Mutating a nanobody against an IraD/Gp25-like domain-containing protein

The target was a bacterial IraD/Gp25-like domain-containing protein.

Target sequence: MLALFAPPPEPLTIPKSHKLYLVPTTFGDEFDPDFAPQPSSLAELPDIEPWLKRFVVSLLEIWIGQRAPQQLSRWCHRAIYQELIRKIGSINTLPKVRNIYRCQPIEGVEEVTVTLRFGDRIRSLVIRFEGVDKRWLCTELFLI

Starting nanobody: EVQLVESGGGLVQAGGSLRLSCVASGIIVRIAILAWYRQPPGNERDWVATIKGSRSNYADSVKGRFTVSRDNAKNTLYLQMNSLEPEDTATYYCWDVVRNIWGQGTLVTVSS

Predicted structure:
């Protein structure tokens, strides 16, 4: 009787069929180049700017306890998703987004820093996205 | 077998108070992350409050007027609503944030 009478919060993106490949991280994963995961081409991926903005909003709503974390489960590496659940309730107001800084160390990888104003304090949200299986997957996530 | 059941809704005059209850089964209220949502007539659901451990977060529209709490012995979540306004008229839902399980709702009508 539960879900039929209570619509869920709006999902962030349309789910895609997924086959998860993990792009190597910066802390020393070694791969045989012949078997390394391949990024999706940029034409196969959603535009990063509008997706990033929706991801950040959804992330902050999850951290305040407003949004179900499952809405990001397909877009986060498993370790990141576990941390996301641990952090539910860790902020008590939604911060204002100040600036967004992006770089592409390689095609299909986006490293993002979002500066956030929590009242008097500025904190940085650091995110790594990797384009795999025609979607952006969050593989690193820190609030400093 | 997992269930959240809201009660305590009704008609109340503006300025009045009301306490909603959400009785859980198959969910341990002491350790769960639980929330209240509301759906005004003809509108989308709005987040009201979330409780995790000893911490509670509130939507700006209800801060200072509403208080979420729980009774672990009764396995029940509460929403104390004070200084009610007609804009608080809505069906109020209990929600398990992690399991994504909703109750059936309880209607609150605030008359002027």
């Amino acid at each position: 009787m539960l879900a039929l009478f209570a619509p869920p919060p709006e999902p962030l993106t349309i789910p895609k069929s997924h086959k998860l490949y993990l792009v190597p991280t910066t802390f020393g994963d070694e791969f045989d180049p012949d078997f390394a995961p391949q990024p999706s081409s940029l034409a196969e991926l959603p535009d990063i700017e509008p997706w990033l903005k929706r991801f950040v909003v959804s992330l902050l709503e999850i951290w305040i306890g407003q949004r179900a974390p499952q809405q990001l489960s397909r877009w986060c590496h498993r370790a990141i998703y576990q941390e996301l659940i641990r952090k539910i309730g860790s902020i008590n107001t939604l911060p204002k987004v100040r600036n967004i800084y992006r770089c592409q160390p390689i095609e299909g990888v986006e490293e993002v820093t979002v500066t956030l104003r929590f009242g008097d304090r500025i904190r940085s949200l650091v995110i790594r996205f990797e384009g795999v299986d025609k979607r952006w997957l969050c593989t690193e996530l820190f609030l400093i | 077998e997992v269930q959240l059941v809201e009660s305590g809704g009704g008609l109340v005059q503006a300025g009045g108070s009301l306490r909603l209850s959400c009785v859980a089964s198959g969910i341990i209220v002491r350790i769960a992350i639980l929330a209240w949502y509301r759906q005004p007539p003809g509108n989308e659901r709005d987040w009201v409050a979330t409780i995790k451990g000893s911490r509670s977060n509130y939507a700006d529209s209800v801060k200072g007027r509403f208080t979420v709490s729980r009774d672990n012995a009764k396995n029940t979540l509460y929403l104390q609503m004070n200084s009610l306004e007609p804009e608080d008229t809505a069906t109020y839902y209990c929600w398990d944030v992690v399991r994504n399980i909703w109750g059936q709702g309880t209607l609150v009508t605030v008359s002027s």

Every structure and effect described here was predicted by computer, not measured.

1. The first candidate carried W95Y and R99E in the binder's CDR3 (numbering is sequential along each chain). Trp95 had rested against target Gln66, Arg67 and Ala68, while Arg99 only brushed target Gln70. Once both were introduced, the predicted interaction weakened, and the starting design remained the parent. No reliable pose emerged. Tyrosine may have covered that loop less well, though the charge reversal could also have contributed.

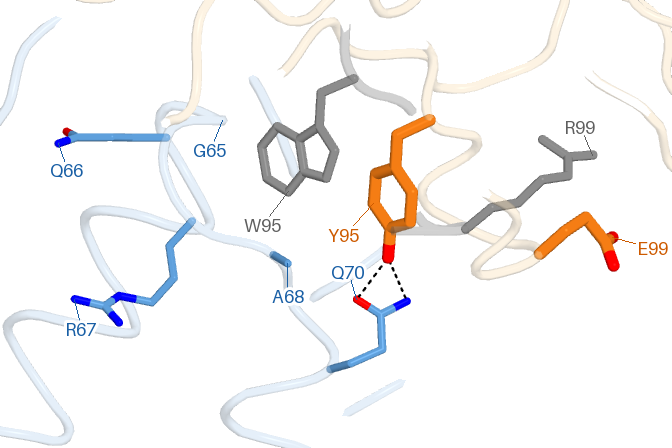
W95Y and R99E, with old side chains in gray, new ones in orange, and target residues including Gln66, Arg67, Ala68 and Gln70 in blue. In every panel, a dashed line is a polar contact in that particular model; the text follows the consensus of the predictions, so the two can differ.

2. I33V shortened a CDR1 residue that lay against target Ile88, and N100D changed a CDR3 residue that grazed target Ala68 and Gln70. Carrying both, the binder improved in predicted binding and became the parent. Val33 now only skimmed Ile88, and Asp100 kept the same light contacts. Elsewhere, binder Lys52 settled against Ile88, and binder Arg55 gained a hydrogen bond to the target's Gly89 backbone. A closer CDR2 fit may explain the gain, but neither mutation was tested alone.

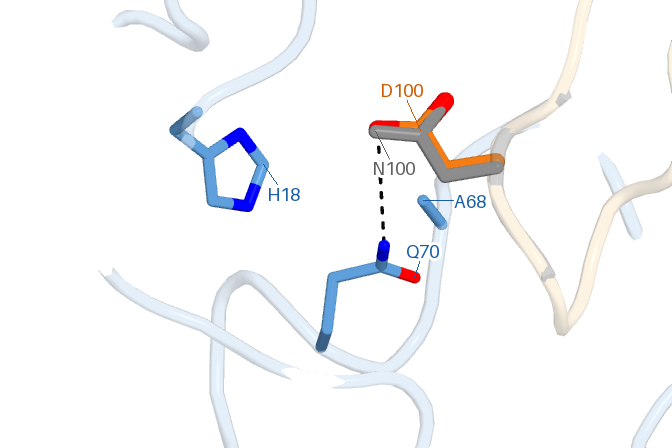
N100D near target His18, Ala68 and Gln70, with the old binder laid onto the new pose.

3. K52R and R55K exchanged basic residues in CDR2. Lys52 had hydrogen-bonded to the backbone of target Arg86 and Ile88, and Arg55 to that of Gly89. Edited this way, the binder was predicted to bind far less strongly, and the parent stayed. The complex was too uncertain to show new contacts. Since charge was preserved, side-chain shape or hydrogen-bond geometry probably mattered in this parent.

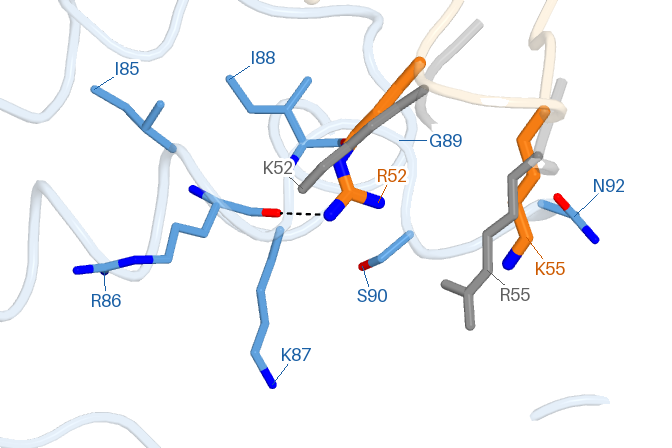
K52R and R55K beside target Arg86, Ile88 and Gly89.

4. This candidate combined I28L with K52R and R55K. Ile28 in CDR1 had no lasting contact, whereas Lys52 and Arg55 held the target backbone at Arg86, Ile88 and Gly89. With these mutations in place, the modelled binder held the target much more loosely and was dropped. It had no dependable pose, so Leu28 apparently did not compensate for the CDR2 pair.

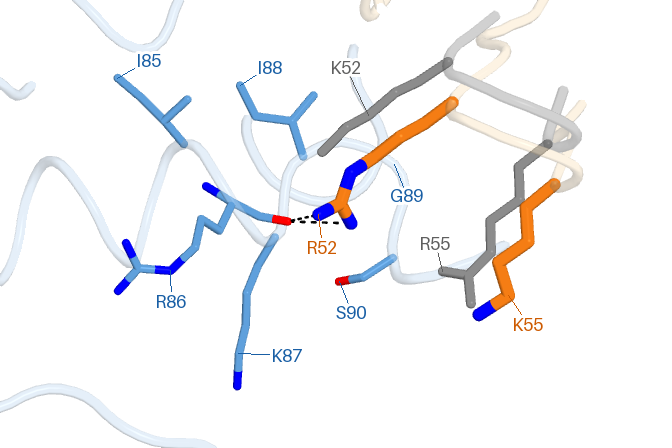
K52R and R55K with the target stretch from Ile85 to Ser90.

5. R55L replaced the binder's hydrogen-bonding partner for target Gly89, and D100Y put a ring where aspartate had lightly touched target Ala68 and Gln70. Predicted binding went down sharply, leaving the parent in place. The new side chains could not be placed reliably. Leucine's side chain cannot donate a hydrogen bond, and tyrosine adds bulk while removing a charge, so either could have hurt.

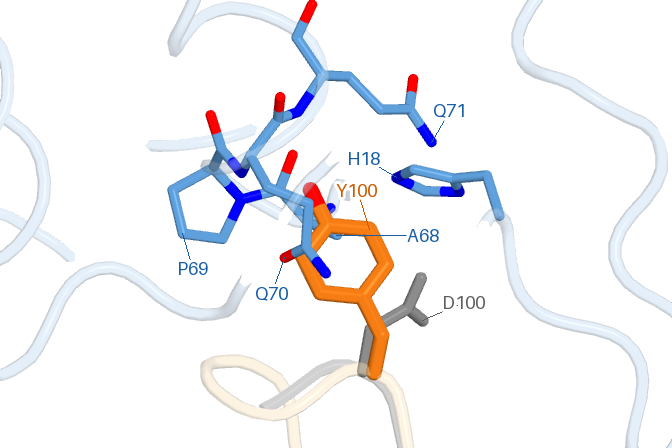
D100Y near target Ala68, Pro69 and Gln70, with the variant laid onto the parent's pose.

6. V97L, R99L and D100S all fell in CDR3. Val97 had skimmed target Gly65 and Arg67 through Gln70, Arg99 had brushed Gln70, and Asp100 had grazed Ala68 and Gln70. Once they were introduced, the computed interaction weakened greatly, and the parent was kept. No trustworthy pose remained, and such light original contacts do not readily explain so large a loss.

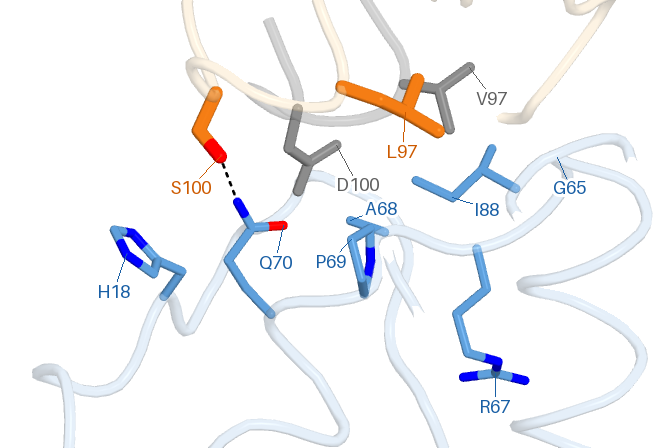
V97L and D100S beside target Gly65, Arg67, Ala68, Pro69 and Gln70.

7. V97I and D100L altered CDR3 residues that had made glancing contacts around target Ala68 and Gln70. Carrying them, the binder was severely impaired in predicted binding relative to the parent and was set aside. Its placement was uncertain. Extra bulk at binder position 97 may have crowded the target, or the loss of Asp100 may have mattered; the previous candidate shared both features.

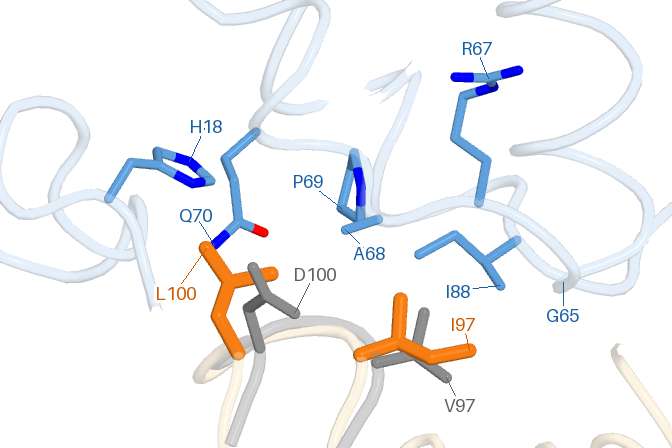
V97I and D100L near target Arg67 through Gln70, with the variant overlaid on the parent's pose.

8. R55K came with S56A in CDR2. Arg55 had bonded to the target's Gly89 backbone, and Ser56 had no consistent partner. So edited, the binder was expected to bind about as strongly, and the parent was retained. Lys55 kept the hydrogen bond, while Ala56 made no steady contact. Lysine thus seemed an adequate donor, which pointed to K52R, alone or with R55K, as the likely difficulty in candidates 3 and 4.

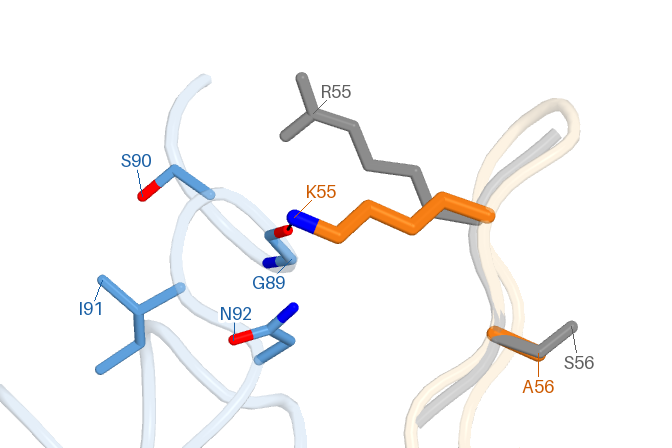
R55K and S56A alongside target Gly89 through Asn92.

9. The next mutations were N57Q, W95G and D100S. Asn57 in CDR2 had hydrogen-bonded to the backbone of target Ile64 and Ile91 and nestled against Ile64 and Asn92. Binder Trp95 had covered target Gln66 through Ala68, and Asp100 had brushed Ala68 and Gln70. The modelled variant bound far more loosely and was discarded. No clear pose was found. Removing the indole ring was plausibly costly, as was lengthening the amide at position 57, but the effects could not be separated.

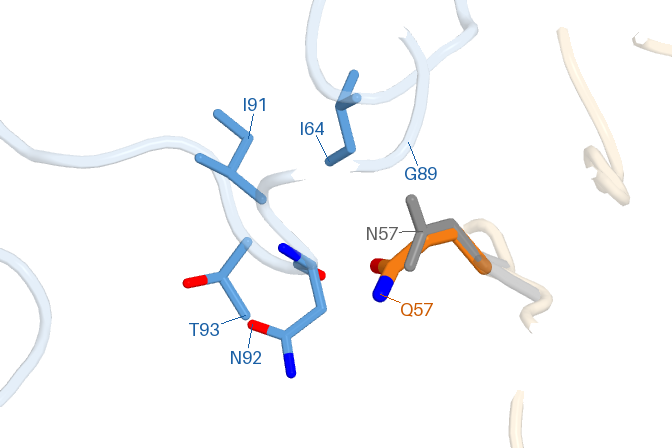
N57Q among target Ile64, Ile91 and Asn92, with the variant laid onto the parent's pose.

10. K52F, R55N and N57T replaced CDR2 residues that had bonded to the target backbone: Lys52 at Arg86 and Ile88, Arg55 at Gly89, and Asn57 at Ile64 and Ile91. Computed binding fell steeply, and the parent stood. New contacts could not be assigned. Phenylalanine has no side-chain donor, and the other replacements were shorter than the originals, so the hydrogen-bond network probably suffered.

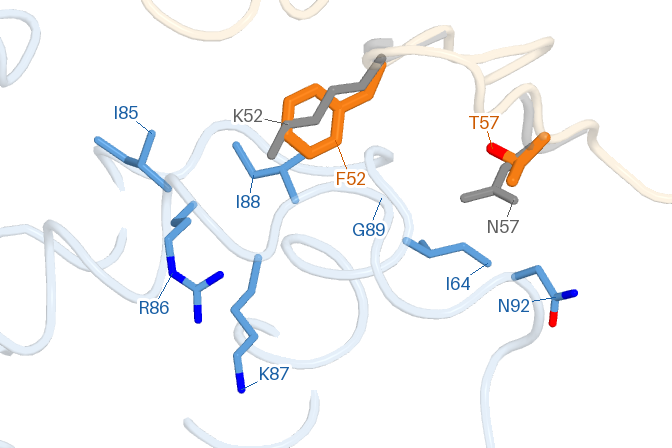
K52F and N57T near target Ile64, Arg86, Ile88 and Asn92, with the variant placed on the parent's pose.

11. R55Y, W95E and V98W spanned CDR2 and CDR3. Arg55 had bonded to target Gly89, Trp95 had lain across target Gln66 through Ala68, and Val98 had pressed against target Ile85. Once these went in, the predicted interaction became much weaker, and none was kept. The pose was unresolved. Glutamate may have been a poor substitute for a broad ring, and tryptophan too large for valine's place, though Tyr55 could share the blame.

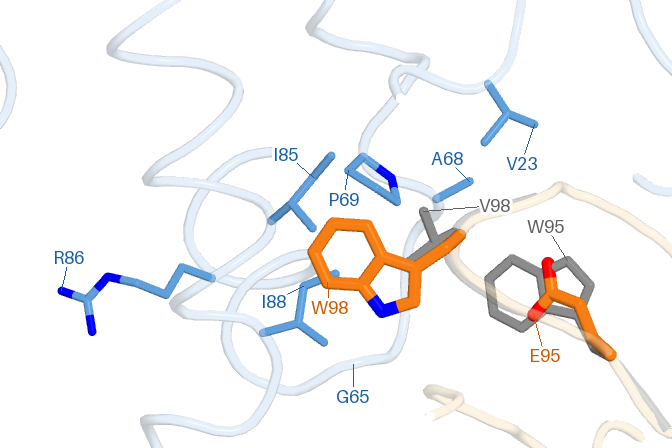
V98W and W95E near target Ala68, Pro69 and Ile85, with the variant overlaid on the parent's pose.

12. V33L, K52R and D100T changed one residue in each CDR. Val33 had skimmed target Ile88, Lys52 had bonded to target Arg86 and Ile88, and Asp100 had grazed target Ala68 and Gln70. Carrying them, the binder was greatly impaired in modelled binding, so the parent continued. No pose could be trusted. Enlarging both binder residues next to Ile88 might have crowded it, and Asp100 was again missing.

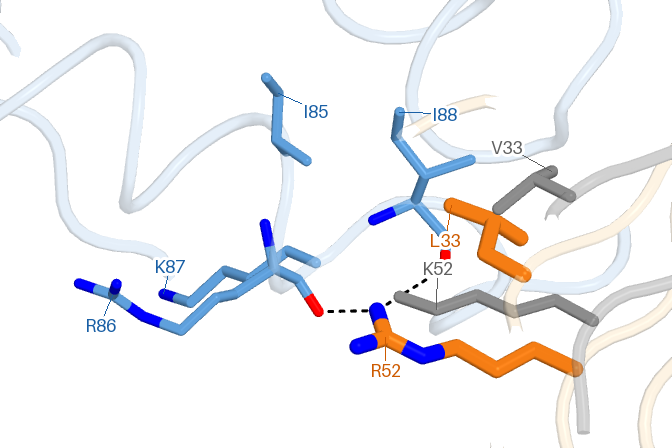
K52R and V33L beside target Ile85 through Ile88.

13. A32N changed a CDR1 residue without stable target contact, and R55P replaced the arginine that reached target Gly89. With this pair, the binder was predicted to bind much less strongly and was not carried forward. Its position on the target was unclear. Proline cannot donate a hydrogen bond and restricts the backbone, so it may have distorted CDR2, although an effect of Asn32 was not excluded.

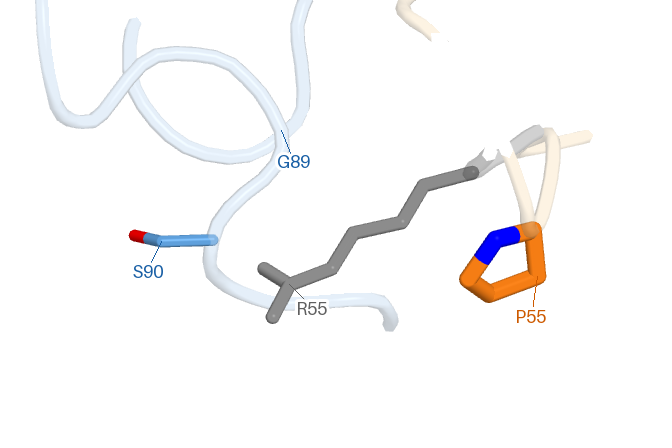
R55P near target Gly89 and Ser90, with the variant laid onto the parent's pose.

14. N57Y and D100H introduced rings into CDR2 and CDR3. Asn57 had bridged the backbones of target Ile64 and Ile91, while Asp100 had lightly met target Ala68 and Gln70. In the prediction, this variant held the target far more loosely, and the parent was unchanged. It yielded no credible pose. Tyrosine probably could not reproduce the compact amide's bridge, but every replacement of Asn57 came with other mutations.

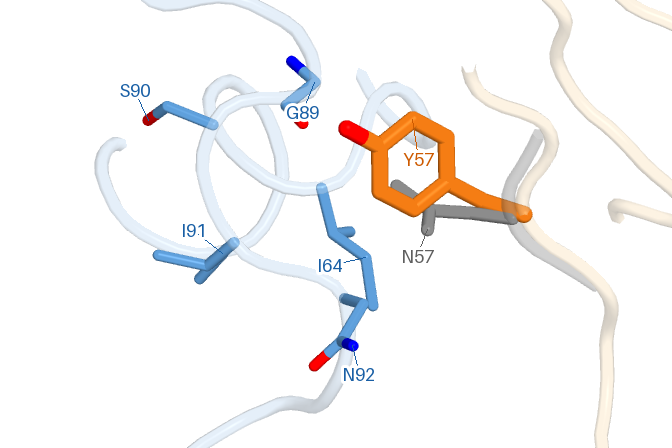
N57Y near target Ile64, Ile91 and Asn92, with the variant placed on the parent's pose.

15. I31D in CDR1 was paired with R55K. Ile31 had no persistent target contact, and Arg55 had bonded to the target's Gly89 backbone. Predicted binding went up, making this the new parent. The pose shifted, with Lys55 keeping the bond and Asp31 making no steady contact. Because R55K had been roughly neutral alongside S56A, Asp31 may have contributed, perhaps through longer-range attraction to basic target residues. Direct contacts did not explain the gain.

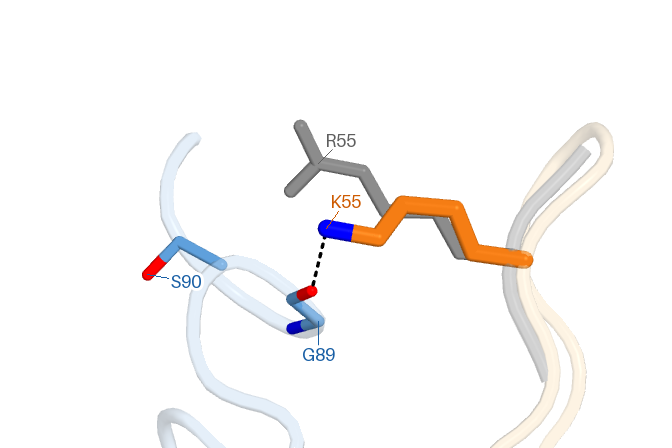
R55K beside target Gly89 and Ser90.

16. K52R, S54D and S56A were made together in CDR2. Lys52 had bonded to the backbone of target Arg86 and Ile88 and leaned on Ile88, while neither serine had a regular partner. Once they were introduced, the predicted interaction strengthened, and all three were kept. Arg52 retained those bonds, added one to the target's Ile85 backbone and lay against Arg86. Asp54 and Ala56 made no lasting contacts. A guanidinium group can reach several carbonyls at a helix end, yet K52R had featured in large losses in candidates 3, 4 and 12. The shifted pose or the new aspartates may have allowed it to fit here.

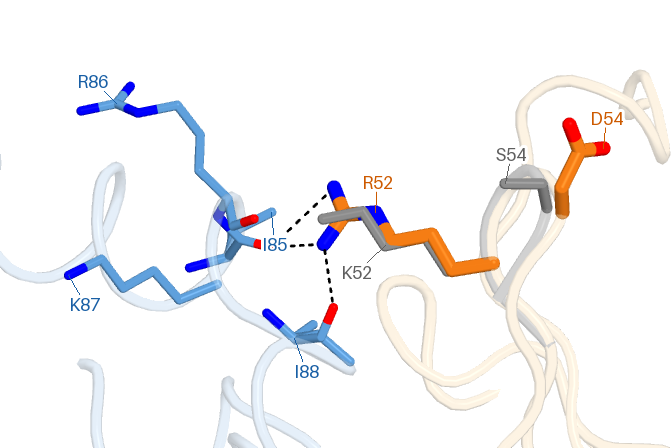
K52R and S54D near target Ile85 through Ile88, with the old binder laid onto the new pose.

Candidate 16 was the best design overall, with a confidently modelled interface and far better predicted binding than the start. It carried I31D, I33V, K52R, S54D, R55K, S56A and N100D.

Final nanobody: EVQLVESGGGLVQAGGSLRLSCVASGIIVRDAVLAWYRQPPGNERDWVATIRGDKANYADSVKGRFTVSRDNAKNTLYLQMNSLEPEDTATYYCWDVVRDIWGQGTLVTVSS

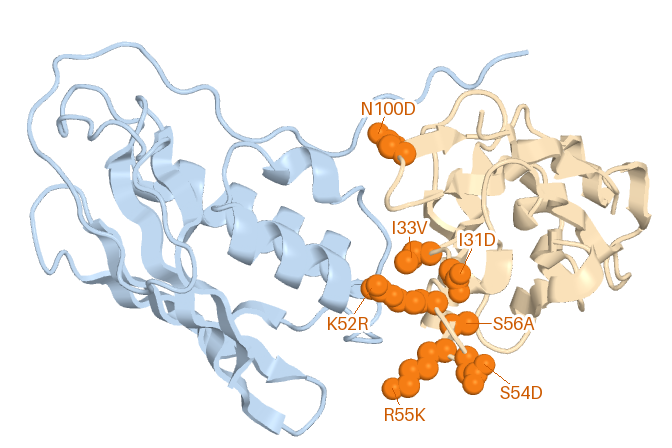
The whole final complex, with the target in pale blue, the binder in pale orange and side chains that differ from the start as orange spheres.

Overall, the predictions favored a binder that hydrogen-bonded to this target's exposed backbone. Binder position 52 suited a long, basic donor facing target Ile85, Arg86 and Ile88, with arginine favored only in the design that also had Asp31, Asp54 and Ala56. Position 55 accepted arginine or lysine near target Gly89, and the short amide of Asn57 linked target Ile64 and Ile91. Binder Tyr37 and Thr50 bonded to the backbone of target Gln66 and Gly65 respectively, and framework Trp47 covered target Ile64 and Gln66, though none of these three was varied.

In the binder's CDR3, the favored arrangement was a broad tryptophan at 95 over target Gln66 through Ala68, compact valines at 97 and 98, and aspartate at 100 against target Ala68. Val98 both touched target Ile85 and bonded through its own backbone to target Gln70. The predictions argued against shrinking Trp95, enlarging those valines, replacing Asn57 or Asp100, or putting uncharged residues at 52 or 55. Each of those warnings rests on mutations made in combination, and as K52R showed, a mutation that accompanies a loss in one parent can be part of a gain in another.